# Mutating a nanobody against a bacterial cupin domain

The target was a cupin domain from bacteria.

Target sequence: METYRITRIYADAAGDSHFQDLEIPLQDSGPIGFLSTGVTAGQVIFRKVNEGYDYDFHRAPARQYIALMDGEIEIETSLGVVRRFGPGEVLLVEDTRGKGHRSRNLQAAVRQSIFITLPPSD

Starting nanobody, numbered sequentially along the chain: QVKLEESGGGLVQAGGSLRLSCAASGSDTERLDVGWFRQAPGKEREFVADINWKGSIIYYADSVKGRFTIYRDNYKNTVYLQMNSLKPEDTAVYYCNALNAKLNADYWGQGTQVTVSS

This is the structural model for those sequences.
């Protein structure tokens, strides 16, 4: 089965943030390729982040996908687990409550990303 | 554009109580999820409690559970933190943080000092 790998960040019942690797299933759709089922989304937001970005523990303002367009970032969960992400990777950020995560740029350069917001999950 | 103003901090004897307020003003204040964080000198900022915009989902850090109560008055656009049975280790600057999902933004207040003497 063809899949699209993304990384999810979520809060557990205790309010701690975690990484989860997700494999989104893709269906053979003929000449246009392998596609996932659709996801209802809210806003598409284009973002530039200043060099030296280092944001202490914070919660995601909304459930959202973040597509990383360039540069590298480091994300730390509330339990101290650290992972790095680079261009072409997609994150699903859902830790909208609790202790949050910390994120920082790994290069001294402006970094670009696209946010795609999602409805609240309840 | 959201502005947050904390108030209610001060000096209190151990075992005492304080109520912090976080008043939101400006545009787009209708659906704010609000949390309280605190920072003691030389320490990292730590989570204390949060409440969603409906007031239906509330979470507390273990260190304050049972002693602190978060609640909101949406008519006043204000979130409160009732702090009872205060201990010297609760001494910190307390910050409120608001999340605006519509603007995909978060906001921080200026902080209010809480000092608990023994």
């Amino acid at each position: 089965m063809e899949t699209y790998r993304i990384t999810r960040i979520y809060a557990d019942a205790a309010g701690d943030s975690h990484f989860q690797d997700l494999e989104i299933p893709l269906q053979d759709s003929g000449p246009i390729g392998f596609l996932s089922t659709g996801v209802t989304a809210g806003q598409v937001i284009f973002r530039k982040v200043n060099e030296g970005y280092d944001y202490d523990f914070h919660r995601a303002p909304a459930r959202q996908y973040i597509a990383l367009m360039d540069g590298e970032i480091e994300i730390e969960t509330s339990l101290g687990v650290v992972r790095r992400f680079g261009p072409g990777e997609v994150l699903l950020v859902e830790d909208t409550r609790g202790k949050g995560h910390r994120s920082r740029n790994l290069q001294a350069a402006v970094r670009q990303s696209i946010f795609i917001t999602l409805p609240p999950s309840d | 554009q959201v502005k947050l103003e904390e108030s209610g901090g001060g000096l209190v004897q151990a075992g005492g109580s304080l109520r912090l307020s976080c008043a939101a003003s400006g545009s787009d204040t209708e659906r704010l999820d609000v949390g309280w964080f605190r920072q003691a000198p030389g320490k990292e900022r730590e989570f204390v409690a949060d409440i969603n915009w409906k007031g239906s989902i509330i979470y507390y850090a273990d260190s304050v559970k049972g002693r602190f109560t978060i609640y909101r008055d949406n008519y006043k656009n204000t979130v409160y933190l009732q702090m009872n049975s205060l201990k010297p280790e609760d001494t910190a600057v307390y910050y409120c943080n608001a999340l605006n999902a519509k603007l995909n933004a978060d906001y921080w207040g200026q902080g209010t000092q809480v000092t608990v003497s023994s």

Nothing was measured in a lab: every structure and every effect below was computed.

## Step 1: Asn100→Val and Asn104→Tyr

Computed binding went down relative to the reference, the best design so far, which was then the starting nanobody. In the binder's CDR3 loop, Asn100 had only grazed target Pro61, while Asn104 lay against target Ile45 and Phe115 and hydrogen-bonded to Gln64. A tyrosine ring may have been too large to replace that small amide, but the variant could not be placed reliably and was dropped.

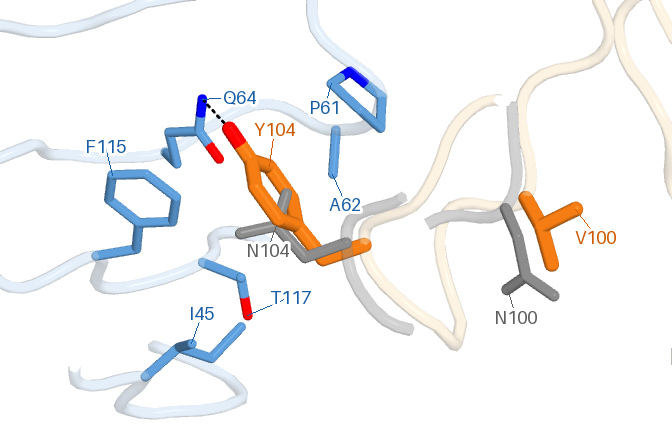
Asn100→Val and Asn104→Tyr near target Ile45, Pro61 and Gln64, with old side chains gray, new ones orange and target residues blue. Throughout, dashed lines are the polar contacts of just the one model drawn; the text counts only contacts that most of the models share.

## Step 2: Asn104→Asp and Asp106→Tyr

This CDR3 pair came out far behind in the prediction. Binder Asp106 had rested against target Tyr55 and hydrogen-bonded to it, a role that suits a compact carboxylate. Tyrosine added bulk there, while aspartate at 104 removed a hydrogen-bond donor beside target Gln64. Either could have hurt, and no trustworthy complex emerged to show which.

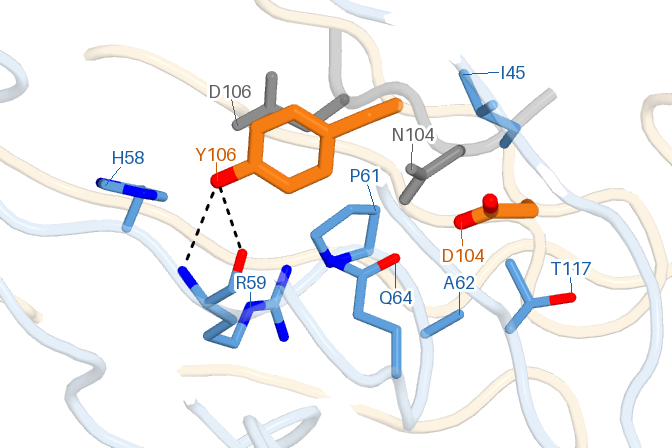
Asn104→Asp and Asp106→Tyr with target Ile45, His58 and Gln64.

## Step 3: Asp33→Tyr and Ala101→Val

The result was expected to be a much weaker binder. Asp33 in CDR1 had brushed target Arg59, and Ala101 in CDR3 had sat against target Ala62. Both replacements were larger, so crowding was plausible, though their contacts remained uncertain.

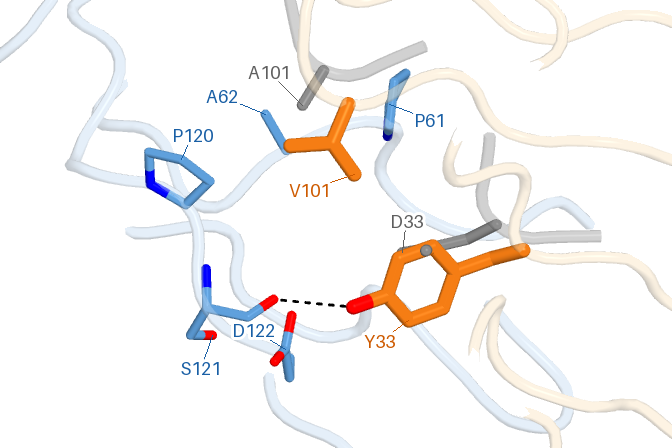
Asp33→Tyr and Ala101→Val with target Pro61, Ala62 and Pro120.

## Step 4: Asp33→Asn and Asn104→Pro

These mutations were predicted to diminish binding. The first removed a negative charge near target Arg59. The second removed the amide that had bonded to target Gln64, and proline may also have constrained the CDR3 backbone. Without a dependable model of the complex, these remained inferences.

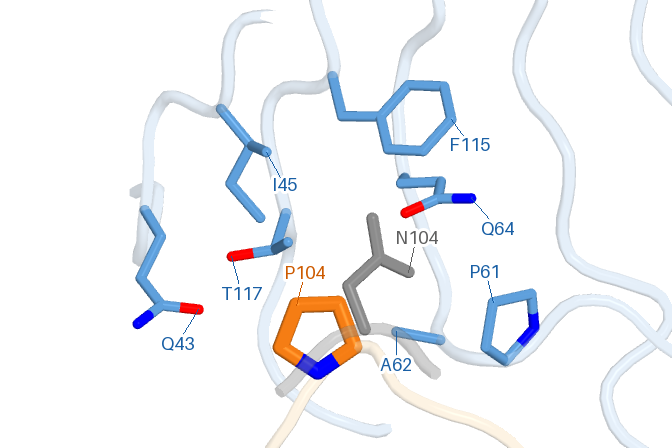
Asn104→Pro beside target Ile45, Gln64 and Phe115.

## Step 5: Gly35→Phe and Tyr59→Gln

Computed binding fell sharply. Gly35 in CDR1 had just reached target Arg59, and there may have been no room for a phenyl ring. Binder Tyr59, in CDR2, had leaned on target Ala14 and Gly15 and hydrogen-bonded to the Ala14 backbone. The prediction was too uncertain to show what glutamine did instead.

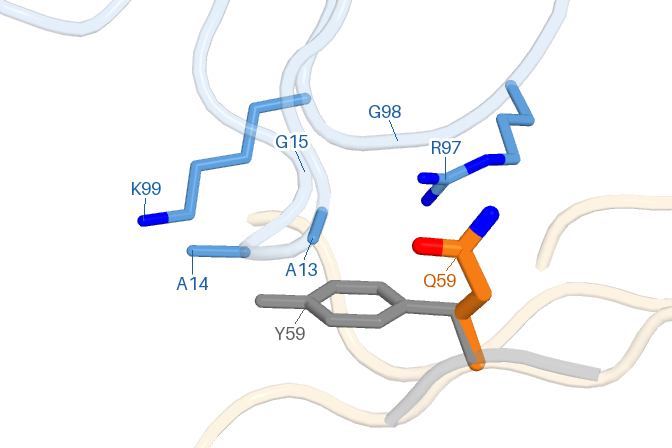
Tyr59→Gln, overlaid on the reference pose, near target Ala14, Gly15 and Arg97.

## Step 6: Leu99→Asp and Asn104→Tyr

This was a far poorer predicted binder. Leu99 in CDR3 had nestled against target Arg59 and Pro61, whose carbon-rich surfaces probably suited leucine better than a short, charged aspartate. Tyrosine again replaced the binder's partner for target Gln64. No clear binding arrangement emerged, and the two effects could not be separated.

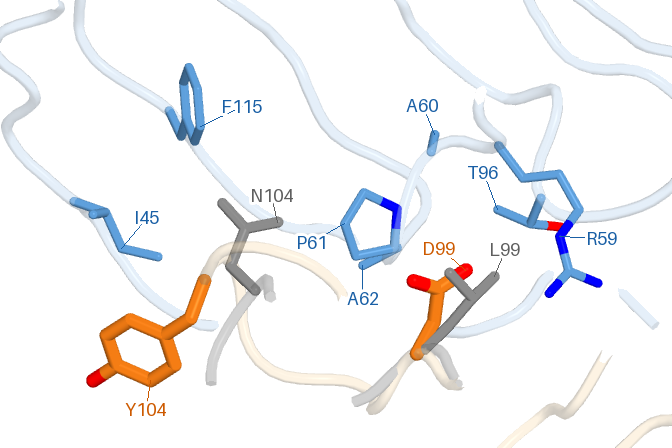
Leu99→Asp and Asn104→Tyr, overlaid on the reference pose, with target Ile45, Arg59 and Pro61.

## Step 7: Leu99→Glu and Asp106→Ile

The variant came out behind the reference. Glutamate put a charge where leucine had covered target Arg59 and Pro61, and isoleucine's side chain could not supply the hydrogen bond to target Tyr55. The swap may have mismatched both sites, although the new contacts were unresolved.

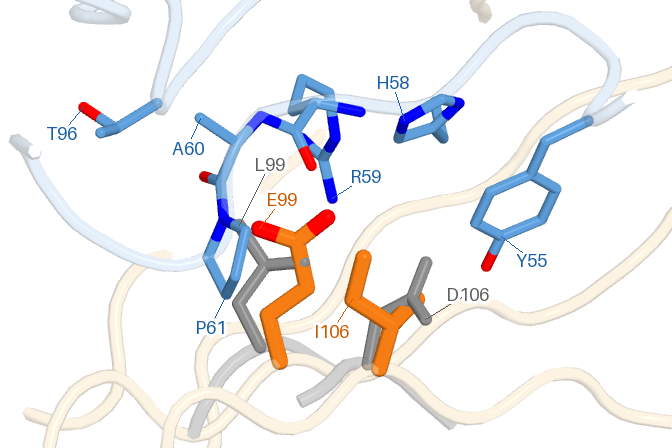
Leu99→Glu and Asp106→Ile with target Tyr55, Arg59 and Pro61.

## Step 8: Gly35→Glu and Ala101→Ile

Predicted binding dropped steeply, and the starting nanobody remained the reference. Glutamate might have complemented nearby target Arg59, but it needed much more space than glycine, just as isoleucine needed more than alanine against target Ala62. Crowding would also fit steps 3 and 5, though none of these variants gave a reliable complex.

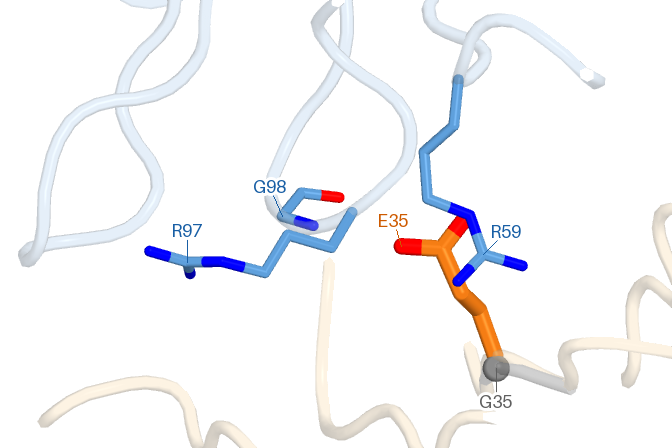
Gly35→Glu, overlaid on the reference pose, near target Arg59, Arg97 and Gly98.

## Step 9: Ile57→Arg and Asn100→Arg

This pair was predicted to boost binding, and both arginines entered the reference. In CDR2, Ile57 had skimmed target Arg97, and its replacement put two positive charges close together. Binder Arg100 made no consistent contact where asparagine had grazed target Pro61. Neither local change explained the gain.

Elsewhere, framework Glu44 gained a salt bridge to target Arg102, and framework Arg45 settled against target Asp56 with a backbone hydrogen bond. Binder Tyr59 lost its hold on target Ala14. The benefit may therefore have come from a shift in how the nanobody sat.

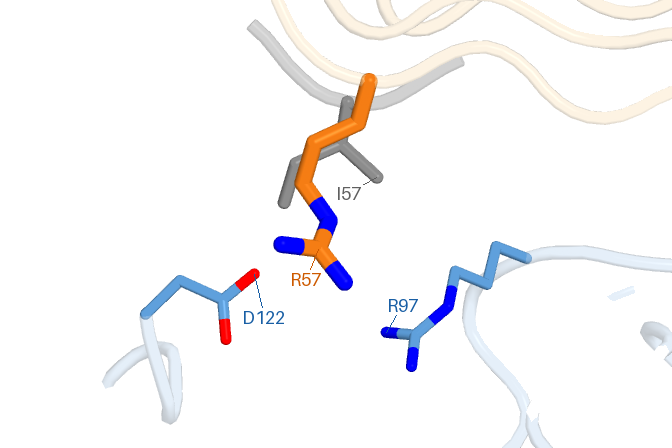
Ile57→Arg with target Arg97 and Asp122.

## Step 10: Asp50→Ser and Tyr59→Phe

Against the new reference, this variant was expected to bind much more weakly. Asp50 in CDR2 had formed a salt bridge with target Arg59 and a hydrogen bond to the target's Gly98 backbone. Binder Tyr59 had by then been resting on target Arg97. Phenylalanine kept the ring while serine gave up the charge, making the salt bridge the likelier loss, but the variant's placement was uncertain.

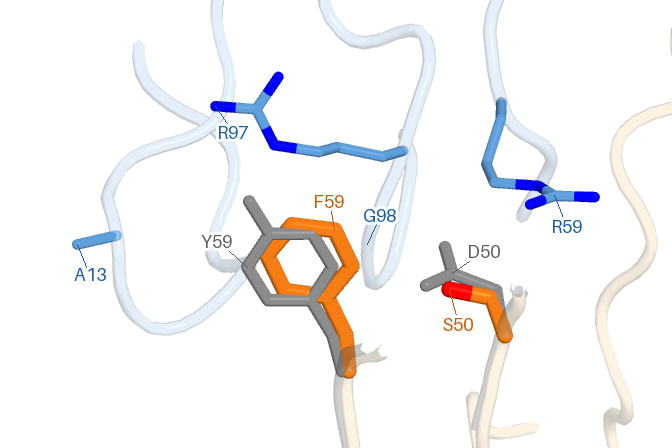
Asp50→Ser and Tyr59→Phe, overlaid on the reference pose, with target Arg59, Arg97 and Gly98.

## Step 11: Val34→Thr and Tyr59→Ile

Computed binding went up greatly, and both mutations were carried forward. Binder Ile59 kept tyrosine's contact with target Arg97 and also reached target Gly15, suggesting that a branched, nonpolar side chain fitted this spot well. Thr34 in CDR1 only brushed target Arg59, as valine had, and binder Arg45 lost its backbone hydrogen bond to target Asp56. The visible gain was at 59, but neither mutation was tested alone.

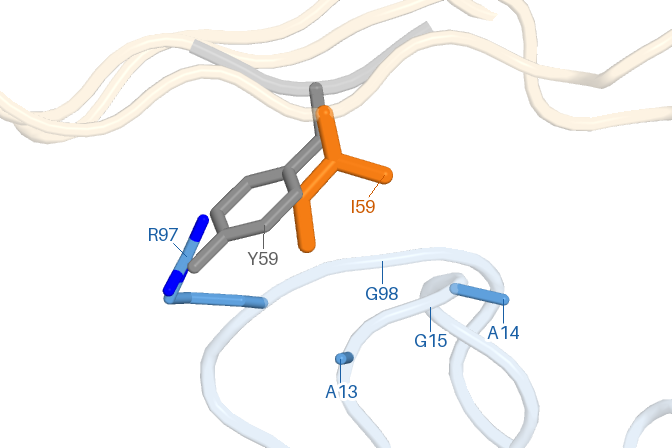
Tyr59→Ile among target Ala14, Gly15 and Arg97.

## Step 12: Arg100→Ile and Asp106→Glu

These changes made a poorer predicted binder and were not kept. Position 100 stayed at the fringe of target Pro61. Binder Glu106 preserved the hydrogen bond to target Tyr55 and added packing against it, while binder Arg45 regained its backbone bond to target Asp56. The contacts did not account for the decline.

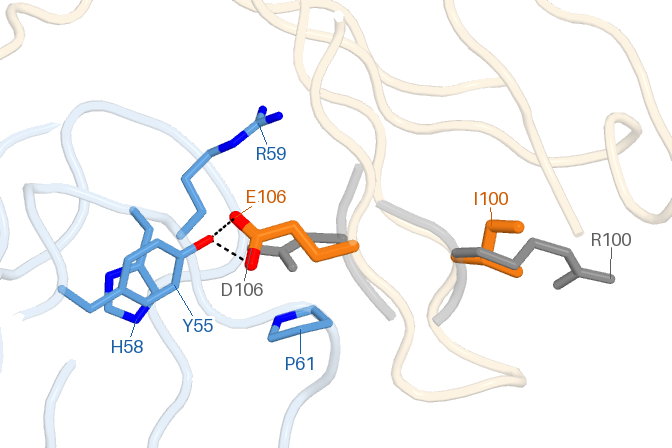
Arg100→Ile and Asp106→Glu with target Tyr55, His58 and Pro61.

## Step 13: Asp50→Glu and Arg57→Gln

The prediction put this CDR2 pair far behind. Glu50 retained the bonds to target Arg59 and Gly98 and also touched target Arg97, while Gln57 replaced the like-charge pairing with Arg97 by a hydrogen bond. Both looked reasonable locally. However, framework Phe37 lost contact with target Arg59, and binder Ile59 with target Gly15. Perhaps the longer acid nudged the surfaces apart, though glutamine could also have contributed.

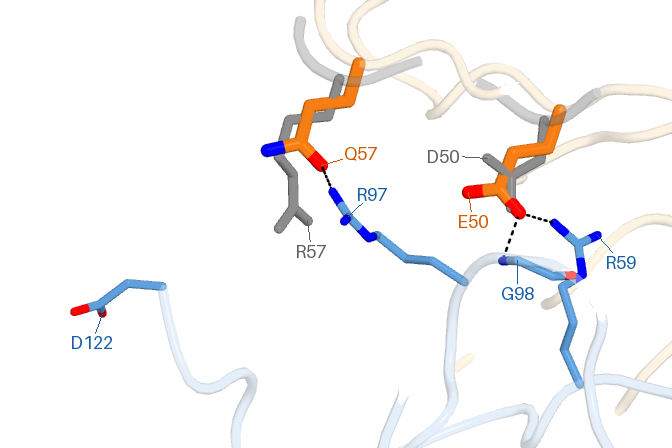
Asp50→Glu and Arg57→Gln with target Arg59, Arg97 and Gly98.

## Step 14: Asp50→Gly and Asp106→Ile

Together these were predicted to diminish binding severely. They removed the carboxylates that had linked binder position 50 to target Arg59 and Gly98, and position 106 to target Tyr55. No convincing complex was found, consistent with the loss of polar anchors.

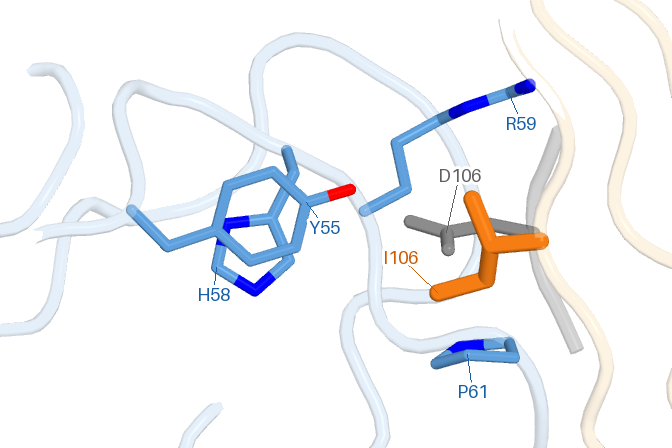
Asp106→Ile, overlaid on the reference pose, near target Tyr55, His58 and Arg59.

## Step 15: Ala101→Asn and Asp106→Asn

Computed binding declined. Binder Asn101 stayed against target Ala62 and added a hydrogen bond to the Pro61 backbone. Binder Asn106 bonded to the backbone of target Arg59 instead of to Tyr55. The new bonds apparently did not offset the lost tyrosine contact, the missing charge or the extra bulk at 101.

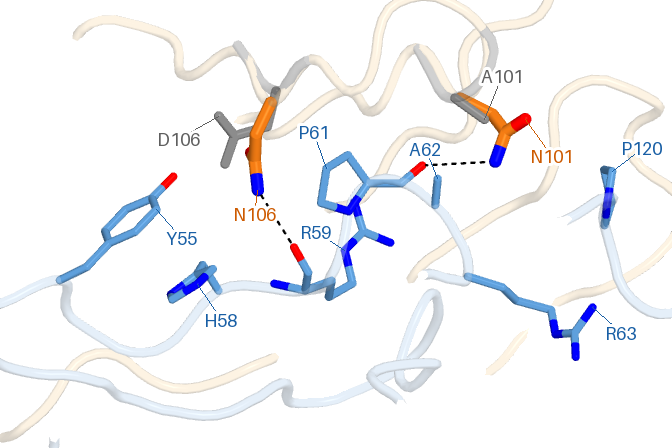
Ala101→Asn and Asp106→Asn with target Tyr55, Arg59, Pro61 and Ala62.

## Step 16: Asn97→Asp and Leu99→His

This CDR3 variant was expected to be a weaker binder than the reference. Binder Asn97 had hydrogen-bonded to target Arg59 through both backbone and side chain, and aspartate traded those bonds for a salt bridge. Binder His99 kept leucine's contacts with target Arg59 and Pro61 and bonded to the Thr96 backbone. Shielding these more polar groups from water may have cost more than their new bonds returned.

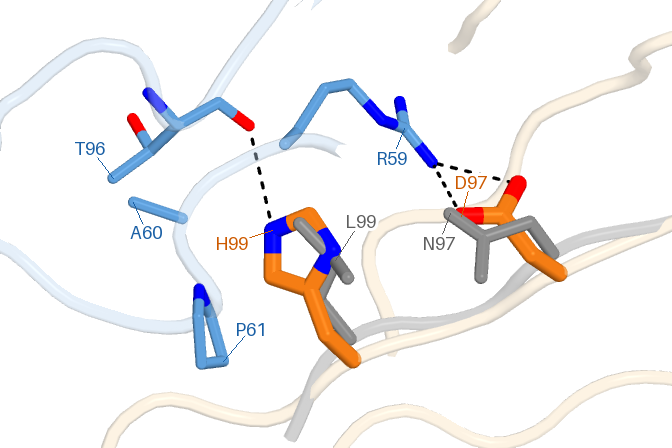
Asn97→Asp and Leu99→His with target Arg59, Pro61 and Thr96.

## The final design

The best design was the one from step 11, carrying Val34→Thr, Ile57→Arg, Tyr59→Ile and Asn100→Arg. It came out far ahead of the starting nanobody in the prediction, with a confidently modelled interface.

Final sequence: QVKLEESGGGLVQAGGSLRLSCAASGSDTERLDTGWFRQAPGKEREFVADINWKGSRIIYADSVKGRFTIYRDNYKNTVYLQMNSLKPEDTAVYYCNALRAKLNADYWGQGTQVTVSS

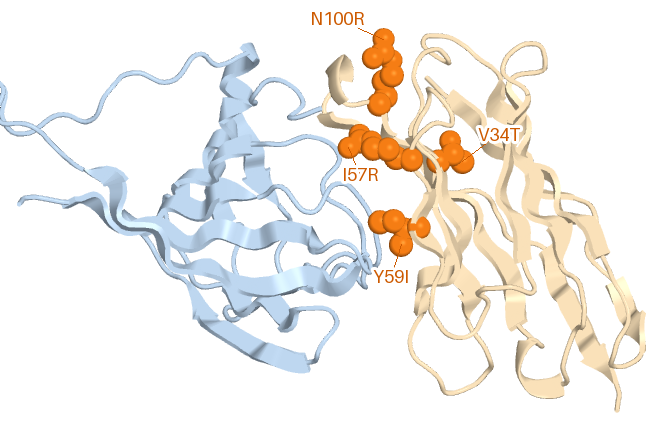
The final complex, with the target pale blue, the binder pale orange and side chains that differ from the start as orange spheres.

## What this target wants from a binder

The predictions favored a binder built around target Arg59, with a short acid at 50 for the salt bridge, a neutral amide at 97 for hydrogen bonds, and nonpolar packing from Phe37 and Leu99. In CDR3, they favored Asp106 for target Tyr55, a small Ala101 against target Ala62, and Asn104 for target Ile45 and Gln64. The framework also took part, with Glu44 meeting target Arg102, Arg45 meeting Asp56 and Phe57, Phe47 meeting Gly98 and Lys99, and Trp108 meeting Tyr55.

The predicted gains came from arginines at 57 and 100 together, and from Thr34 together with a branched, nonpolar Ile59 against target Gly15 and Arg97.

The predictions argued against enlarging binder positions 35 or 101, making 99 polar, or replacing Asp33, Asp50, Asn97, Asn104 or Asp106, even with close chemical relatives. Because every mutation came in a pair, these single-position preferences were inferences. An added hydrogen bond or salt bridge was no guarantee of stronger computed binding, especially when existing contacts were lost along the way.